The target is a bacterial crossover junction endodeoxyribonuclease of the RusA family, enzymes that cut four-way DNA junctions. The site is an exposed helical face and its neighbouring loops, and the binder is a 66-residue minibinder.

Target sequence: MKIVVNDIPPSNNQFIGRNKIWEYQDYKKTWHWLIKSAIKNKPKEPYEKAIVKITYHFADNIRRDPDNYSGKMILDPLVHERIIADDSFKNISLVLGATFGNKHKKIEIEITEV

Starting binder sequence: GMQAIADDFAQFMIDTLSDGYPVRVDREIIRKDDYFIIVATIRYYDKDGNVDASITIKMNFPYADQ

The predicted pose of the binder on its target:
Amino acid sequence: MKIVVNDIPPSNNQFIGRNKIWEYQDYKKTWHWLIKSAIKNKPKEPYEKAIVKITYHFADNIRRDPDNYSGKMILDPLVHERIIADDSFKNISLVLGATFGNKHKKIEIEITEV
Amino acid sequence: GMQAIADDFAQFMIDTLSDGYPVRVDREIIRKDDYFIIVATIRYYDKDGNVDASITIKMNFPYADQ
């Protein structure tokens, strides 16, 4: 299955710091809503084994490190909405990719049952 | 429509963030040529009615095919 959101979650670096708990919780809930709203169909049962590919389409050419875009704010909603059974190494293989210089930012999430 | 999407987000945030705090979610729609932006300002209030924290989040959406 494929999920498209016309936005990109903030870098993990945005939440490094002492007093970021409110901002983090608000972004976490926002991204839960965004993912939930973008799901067109759910499997009958959550995938017990899956490949989850996240492709970030940035609208600029600024350098980004993959470890700052690990997909935490995407994977947690996929578990909560029962698309995947869990986001552990026992359940998923995570594939991260990026493109740059796009007209508009977006993410593409491709979930393939194994 | 755009306003219905913004209202749905606001209600979702109020329903999930109000635990222990009064919460208000103000939203504004900014229209661009081929997408729109929902600007949501989430305000937390203390027991005395003062703003304790405020966070602004921007979300991009395509226009519907209609």

Every structure and outcome here is a computed prediction, and none has been tested by experiment.

At the start, the binder's first helix and third strand surround target Thr30, Trp33 and Leu34. Its second strand reaches target Trp22 and Asp26, and a loop meets target Lys103 and His104. Each step mutates the reference, meaning the best binder so far, and is compared with it. Mutations carry forward only when a variant becomes the reference.

Does predicted binding go up, go down or stay flat with Phe9→Tyr, Ile55→Met and Met59→Lys?

Prediction: Down, by a lot. In the reference, Phe9 lies against target Thr30 and Trp33, Ile55 against target Trp22, Glu23 and Asp26, and Met59 against target Thr30, Trp33 and Leu34. The variant cannot be placed reliably. A lysine charge in that largely nonpolar patch is a plausible cause, though the three effects are not separated.

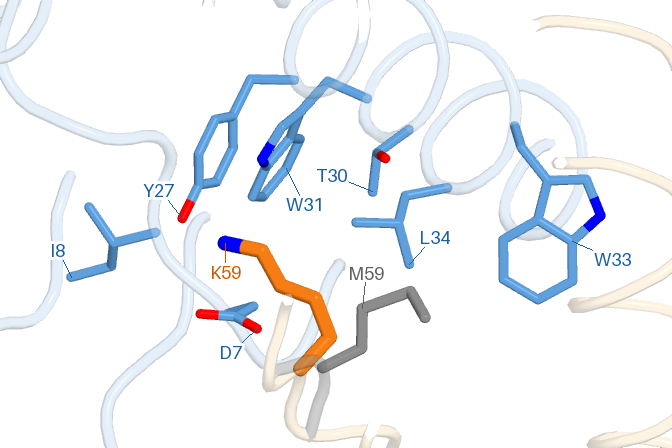
Met59→Lys overlaid on the reference pose near target Thr30, Trp33 and Leu34, with the old side chain gray, the new one orange and target residues blue. Throughout, dashed lines are the polar contacts of just the one model drawn; the text follows the consensus of the predictions, so the two can differ.

Is the variant with Phe12→Ile and Ile42→Lys modelled as a stronger binder than the reference, or a weaker one?

Prediction: A weaker one. Phe12 rests on target Trp33 and Ile42 on target Asp26, while the new contacts are uncertain. Lysine could in principle pair with the aspartate, but no net benefit appears when an aromatic ring is also removed.

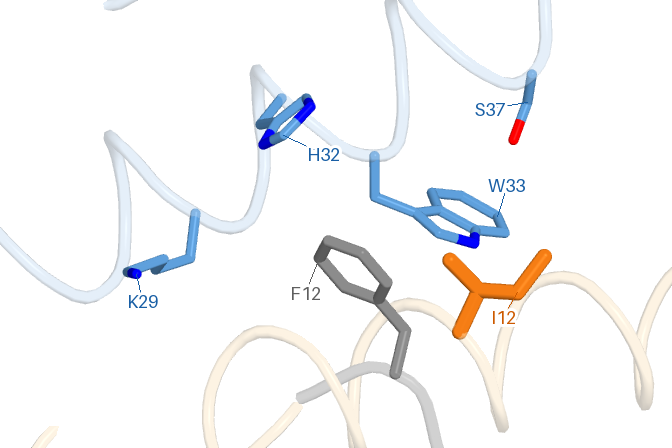
Phe12→Ile overlaid on the reference pose, beside target Lys29, His32 and Trp33.

Briefly, what are Phe9→Asn, Met13→Asp and Asn60→Tyr expected to do to binding?

Prediction: Impair it severely. No dependable complex emerges. Asparagine removes the ring covering target Thr30 and Trp33, and aspartate brings a negative charge to where Met13 touches target Asp26 and Lys29. Either could hurt, as could replacing Asn60, which has a backbone hydrogen bond with target Asp7.

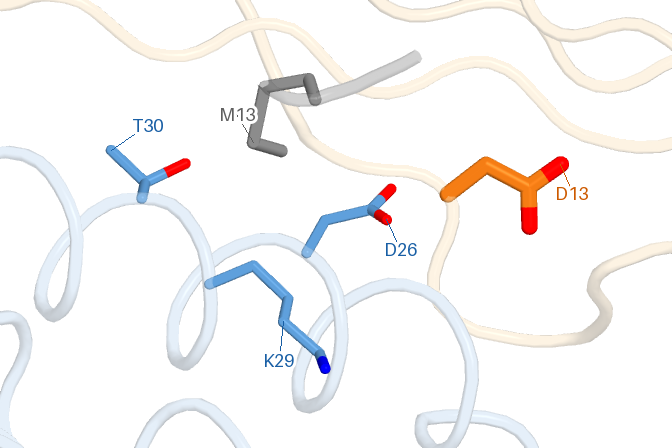
Met13→Asp overlaid on the reference pose, with target Asp26, Lys29 and Thr30.

Is the Asn60→Ser variant predicted to bind more tightly than the reference?

Prediction: No, binding is far weaker. The binder's placement becomes uncertain, which the contacts do not explain: a backbone hydrogen bond with target Asp7 should be possible for serine too. Asparagine may help set the local shape of the strand.

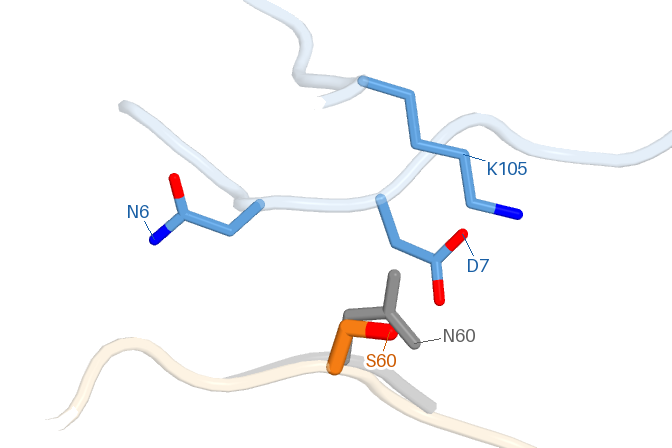
Asn60→Ser overlaid on the reference pose, near target Asn6, Asp7 and Lys105.

Up, down or flat: where does Met59→Gln take computed binding?

Prediction: Sharply down. Methionine fits against target Thr30, Trp33 and Leu34, whereas the glutamine variant finds no convincing fit. The two side chains are similar in length, so this spot probably needs nonpolar character. Burying an amide is costly without hydrogen-bond partners.

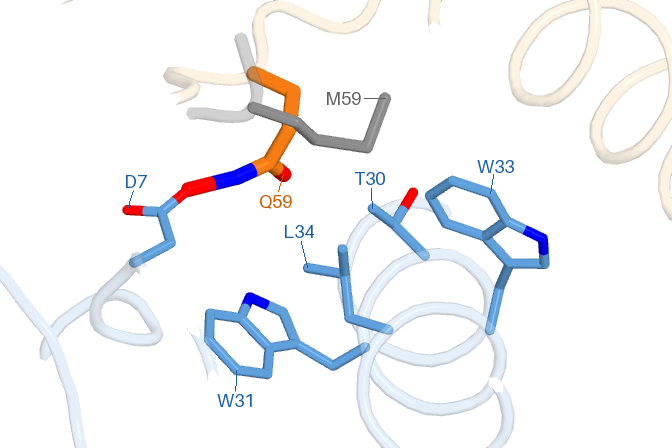
Met59→Gln among target Thr30, Trp31, Trp33 and Leu34.

Do Asp34→Thr, Ile57→Phe and Phe61→Glu make a stronger or a weaker predicted binder?

Prediction: A much weaker one. Asp34 forms a salt bridge with target Lys103 and a hydrogen bond with target His104. Ile57 sits on target Asp26, Tyr27 and Thr30, and Phe61 on target Trp33 and Leu34. With no trustworthy new pose, lost charge pairing, crowding and a misplaced acid all remain possible causes.

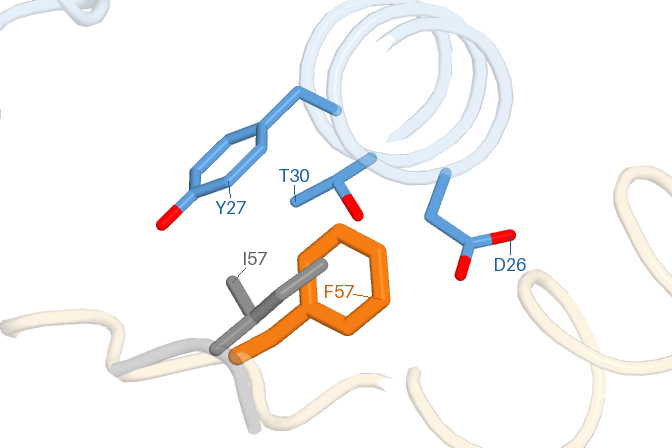
Ile57→Phe overlaid on the reference pose, facing target Asp26, Tyr27 and Thr30.

In short, how do Asp8→Glu, Phe12→Met and Ile42→Val affect modelled binding?

Prediction: They impair it greatly. Asp8 hydrogen-bonds to target Trp33, Phe12 leans on the same ring, and Ile42 meets target Asp26. Each mutation looks mild, yet together they leave the complex ill defined, suggesting that length and shape matter as well as chemical class.

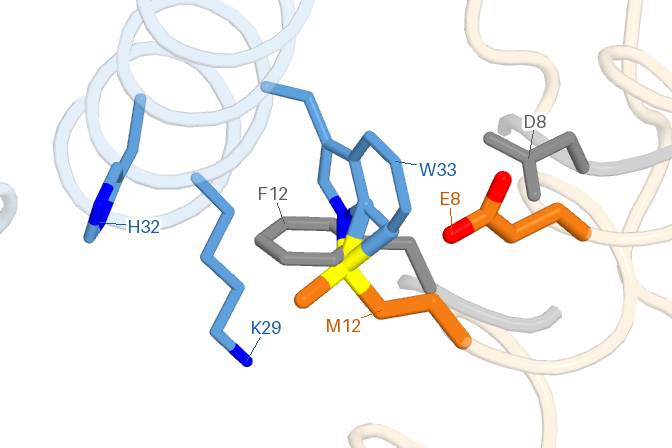
Phe12→Met and Asp8→Glu with target Lys29, His32 and Trp33.

With Asp8→Ala and Phe61→Ile, is the binder expected to hold the target more tightly?

Prediction: No, far more weakly. Both original residues touch target Trp33. Alanine cannot make the aspartate's hydrogen bond, and isoleucine lacks the broad face of phenylalanine. Either loss could matter, and the variant's pose is too uncertain to tell.

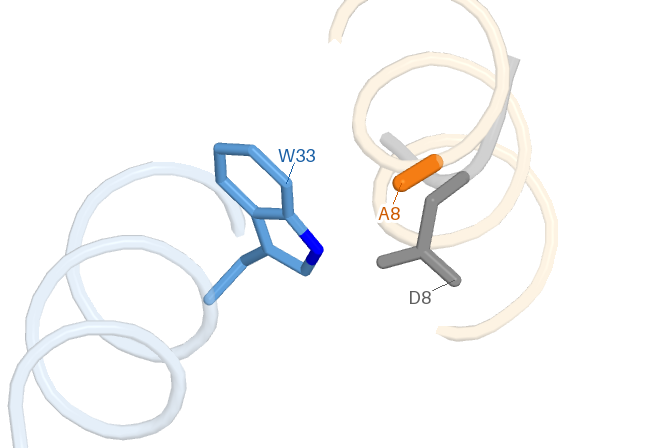
Asp8→Ala overlaid on the reference pose, next to target Trp33.

Is predicted binding up, down or flat after Phe12→Met and Met13→His?

Prediction: Down. The ring beside target Trp33 becomes a flexible chain, while the flexible chain along target Asp26 and Lys29 becomes a more polar ring. The new contacts cannot be assigned, and neither mutation can be singled out.

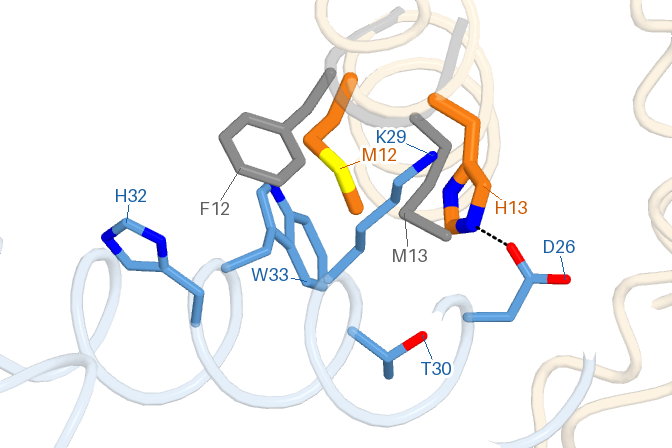
Met13→His and Phe12→Met near target Asp26, Lys29 and Trp33.

Which better describes the modelled variant with Phe9→Leu and Met13→Glu, a stronger binder or a weaker one?

Prediction: A far weaker one. It has no well-defined position on the target. Leucine offers target Thr30 and Trp33 less surface than phenylalanine does, and glutamate may be repelled by target Asp26 despite the nearby target Lys29.

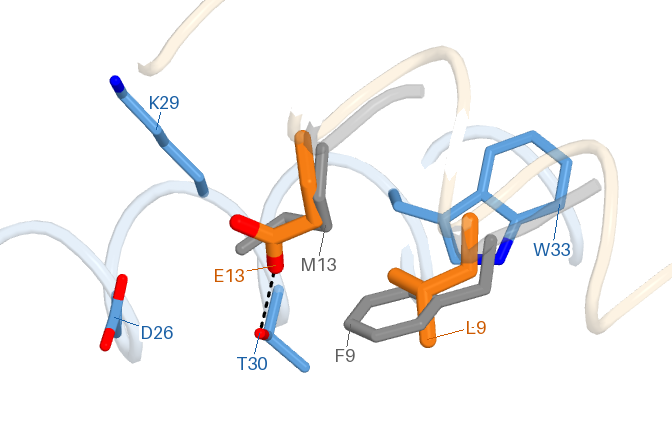
Met13→Glu and Phe9→Leu with target Asp26, Lys29, Thr30 and Trp33.

Briefly, what does Phe12→Leu alone do to computed binding?

Prediction: Impairs it heavily. Phenylalanine contacts target Trp33, and with leucine no reliable pose remains. Hydrophobicity alone seems insufficient here. A need for an aromatic ring would also fit the isoleucine and methionine variants.

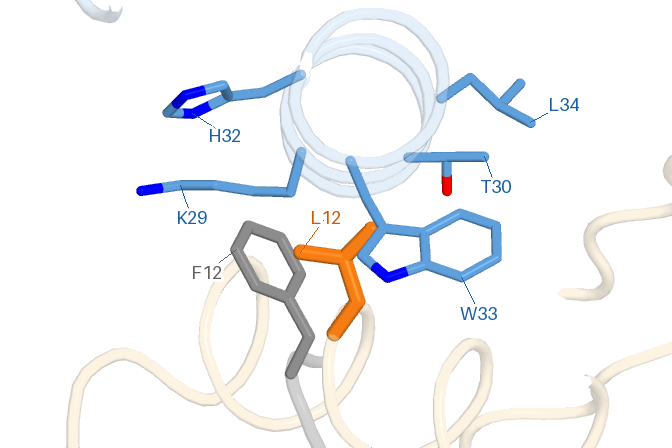
Phe12→Leu overlaid on the reference pose, near target Lys29, His32 and Trp33.

Does Thr16→Trp give tighter predicted binding than the reference?

Prediction: No, binding is much weaker. Thr16 only grazes target Lys29, so lost contact hardly explains the result. Tryptophan may be too bulky for this edge of the interface, but there is no dependable pose to confirm it.

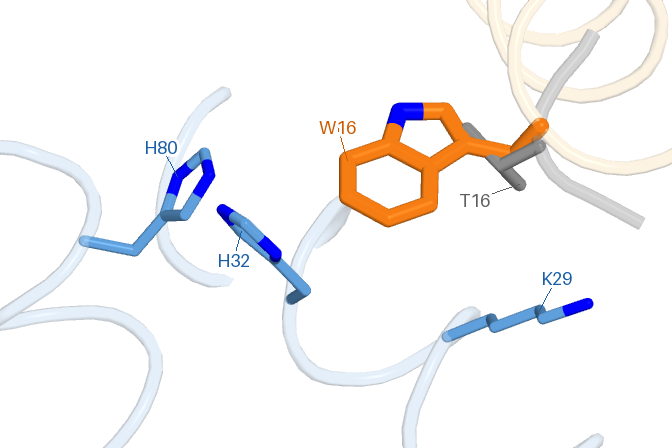
Thr16→Trp with target Lys29, His32 and His80.

Up, down or flat: how does Phe9→Tyr alone move predicted binding?

Prediction: Up, by a lot. Tyrosine keeps the ring against target Thr30 and Trp33 and adds a hydrogen bond to Thr30. The gain probably comes from giving that polar side chain a partner without sacrificing packing. The first step included this same mutation, so its loss points to Ile55→Met, Met59→Lys or both: a helpful mutation can be hidden by its companions. This variant becomes the reference.

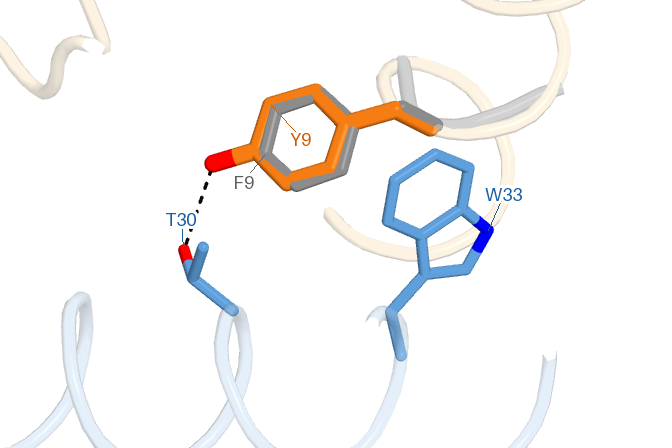
Phe9→Tyr beside target Thr30 and Trp33.

Does adding Phe12→Tyr and Pro62→Ser make the modelled binder stronger or weaker?

Prediction: Stronger. In the current reference Phe12 touches target His32 and Trp33, while Tyr12 lies against target Lys29 and Trp33, keeping an aromatic ring in place. Ser62 gives up most of proline's contact with target Asn6, but binder Asp65 gains a hydrogen bond to that residue. Either mutation could be responsible, and both pass into the new reference.

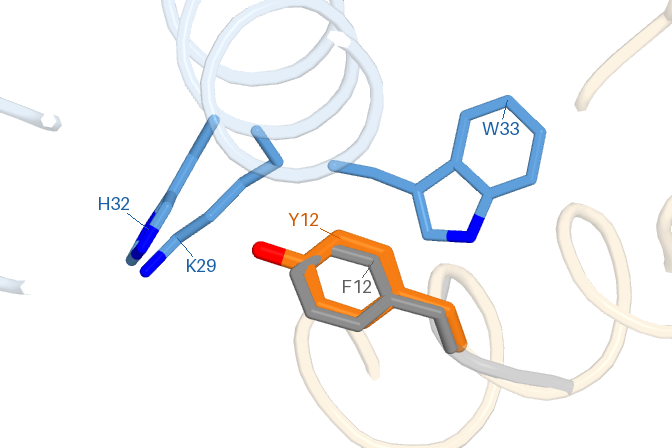
Phe12→Tyr with target Lys29, His32 and Trp33.

In brief, what is the expected effect on binding of Asp34→Glu, Ala53→Gly and Phe61→Asp?

Prediction: They impair it badly. No credible complex is found. Aspartate puts a charge where Phe61 covers target Trp33 and Leu34, a likely penalty. Glycine also removes the methyl group by target Trp22 and may loosen the strand, while the longer glutamate may fit target Lys103 and His104 less well.

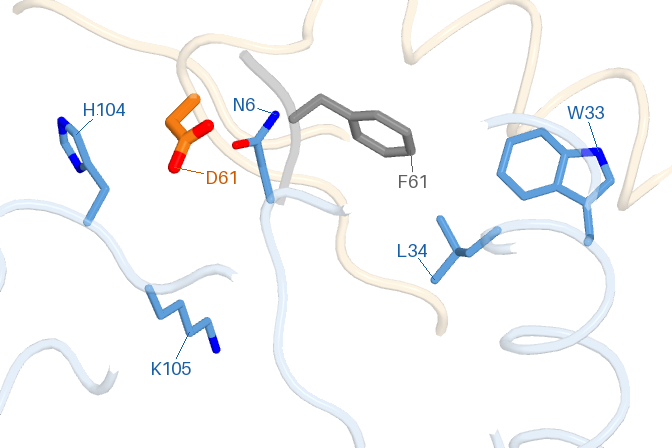
Phe61→Asp overlaid on the reference pose, near target Trp33, Leu34 and His104.

Is binding computed to be tighter with Tyr9→Val, Leu17→Asn and Ala53→Pro?

Prediction: No, it is far weaker. Valine can supply neither the ring nor the hydrogen bond that Tyr9 offers target Thr30. Proline tends to disrupt strands, here beside target Trp22, and asparagine replaces a leucine resting on target Lys29. The pose is uncertain, and the loss cannot be divided among them.

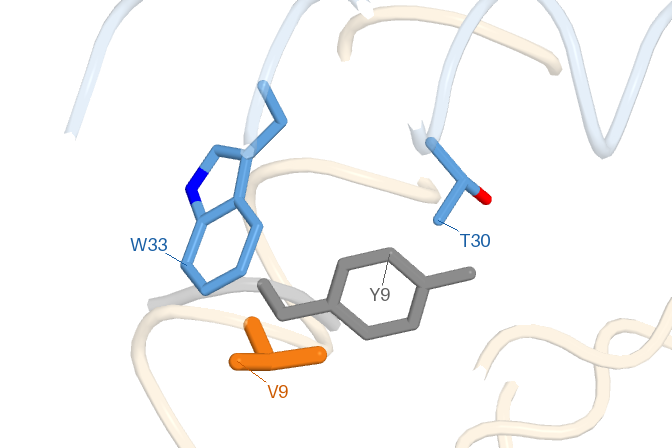
Tyr9→Val overlaid on the reference pose, with target Thr30 and Trp33.

Do Leu17→Asn, Ser18→Asp and Asp19→Thr send predicted binding up, down or neither?

Prediction: Up. Ser18 and Asp19 have no consistent target contact, whereas Asp18 forms a salt bridge with target Lys29 and Thr19 settles against target Trp22. Asn17 only brushes the lysine that Leu17 rested on, but binder Thr16 now packs there. Binder Ile42 loses its contact with target Asp26. The loop's new interactions plausibly outweigh the losses, though no mutation is isolated. All three join the reference.

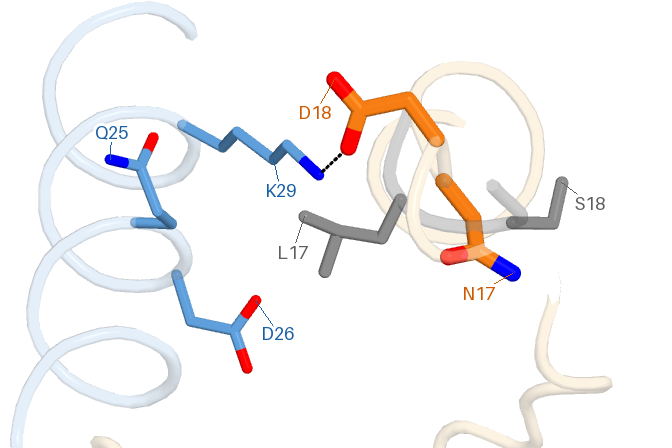
Leu17→Asn and Ser18→Asp near target Gln25, Asp26 and Lys29.

Is the variant with Tyr12→Phe and Ser62→Gly a stronger or a weaker predicted binder?

Prediction: Neither, it binds about equally well. In this reference Tyr12 hydrogen-bonds to target His32 and the backbone of target Lys29. Phenylalanine loses those bonds but lies against both residues and target Trp33. Gly62, like serine, scarcely reaches target Asn6, and binder Met59 gains contact with target Trp33. The ring at position 12 thus seems more important than its hydroxyl. The reference stays as it is.

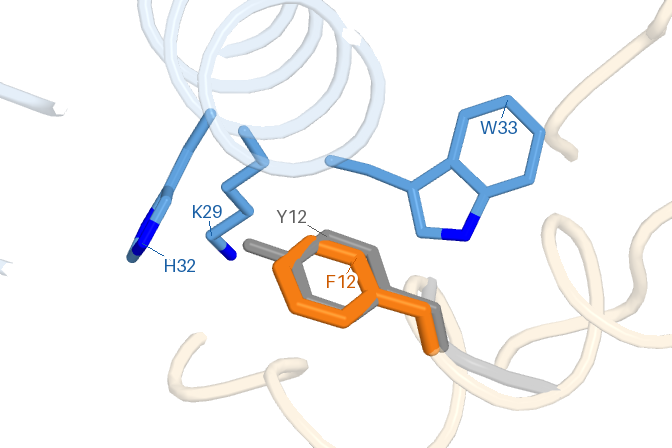
Tyr12→Phe beside target Lys29, His32 and Trp33.

The best design overall carries Phe9→Tyr, Phe12→Tyr, Leu17→Asn, Ser18→Asp, Asp19→Thr and Pro62→Ser. Its interface is modelled with confidence, and it is predicted to bind far better than the starting design.

Final binder sequence: GMQAIADDYAQYMIDTNDTGYPVRVDREIIRKDDYFIIVATIRYYDKDGNVDASITIKMNFSYADQ

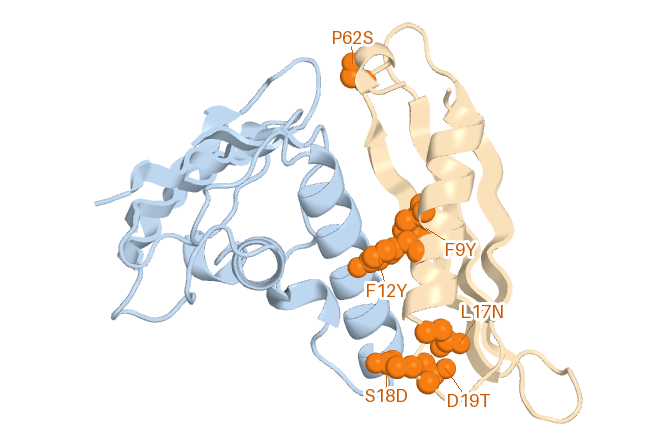
The final complex, with the target pale blue, the binder pale orange and side chains that differ from the start as orange spheres.

For this target, the predictions favor a binder that surrounds target Trp33 with aromatic and nonpolar side chains. Single mutations give the clearest support: tyrosine at binder position 9 to pack and to hydrogen-bond with target Thr30, an aromatic ring at 12, methionine at 59, and asparagine at 60 beside target Asp7. Combined mutations suggest, less firmly, keeping binder Asp8, Met13, Asp34, Ile55, Ile57 and Phe61, and using the loop to offer an acid at 18 to target Lys29 and a threonine at 19 to target Trp22. The predictions disfavor aliphatic replacements for the rings at binder positions 9 and 12, polar or charged side chains at 59 and 61, acids at 13, and tryptophan at 16. Polar groups appear most useful where they find a specific partner and leave the central packing intact.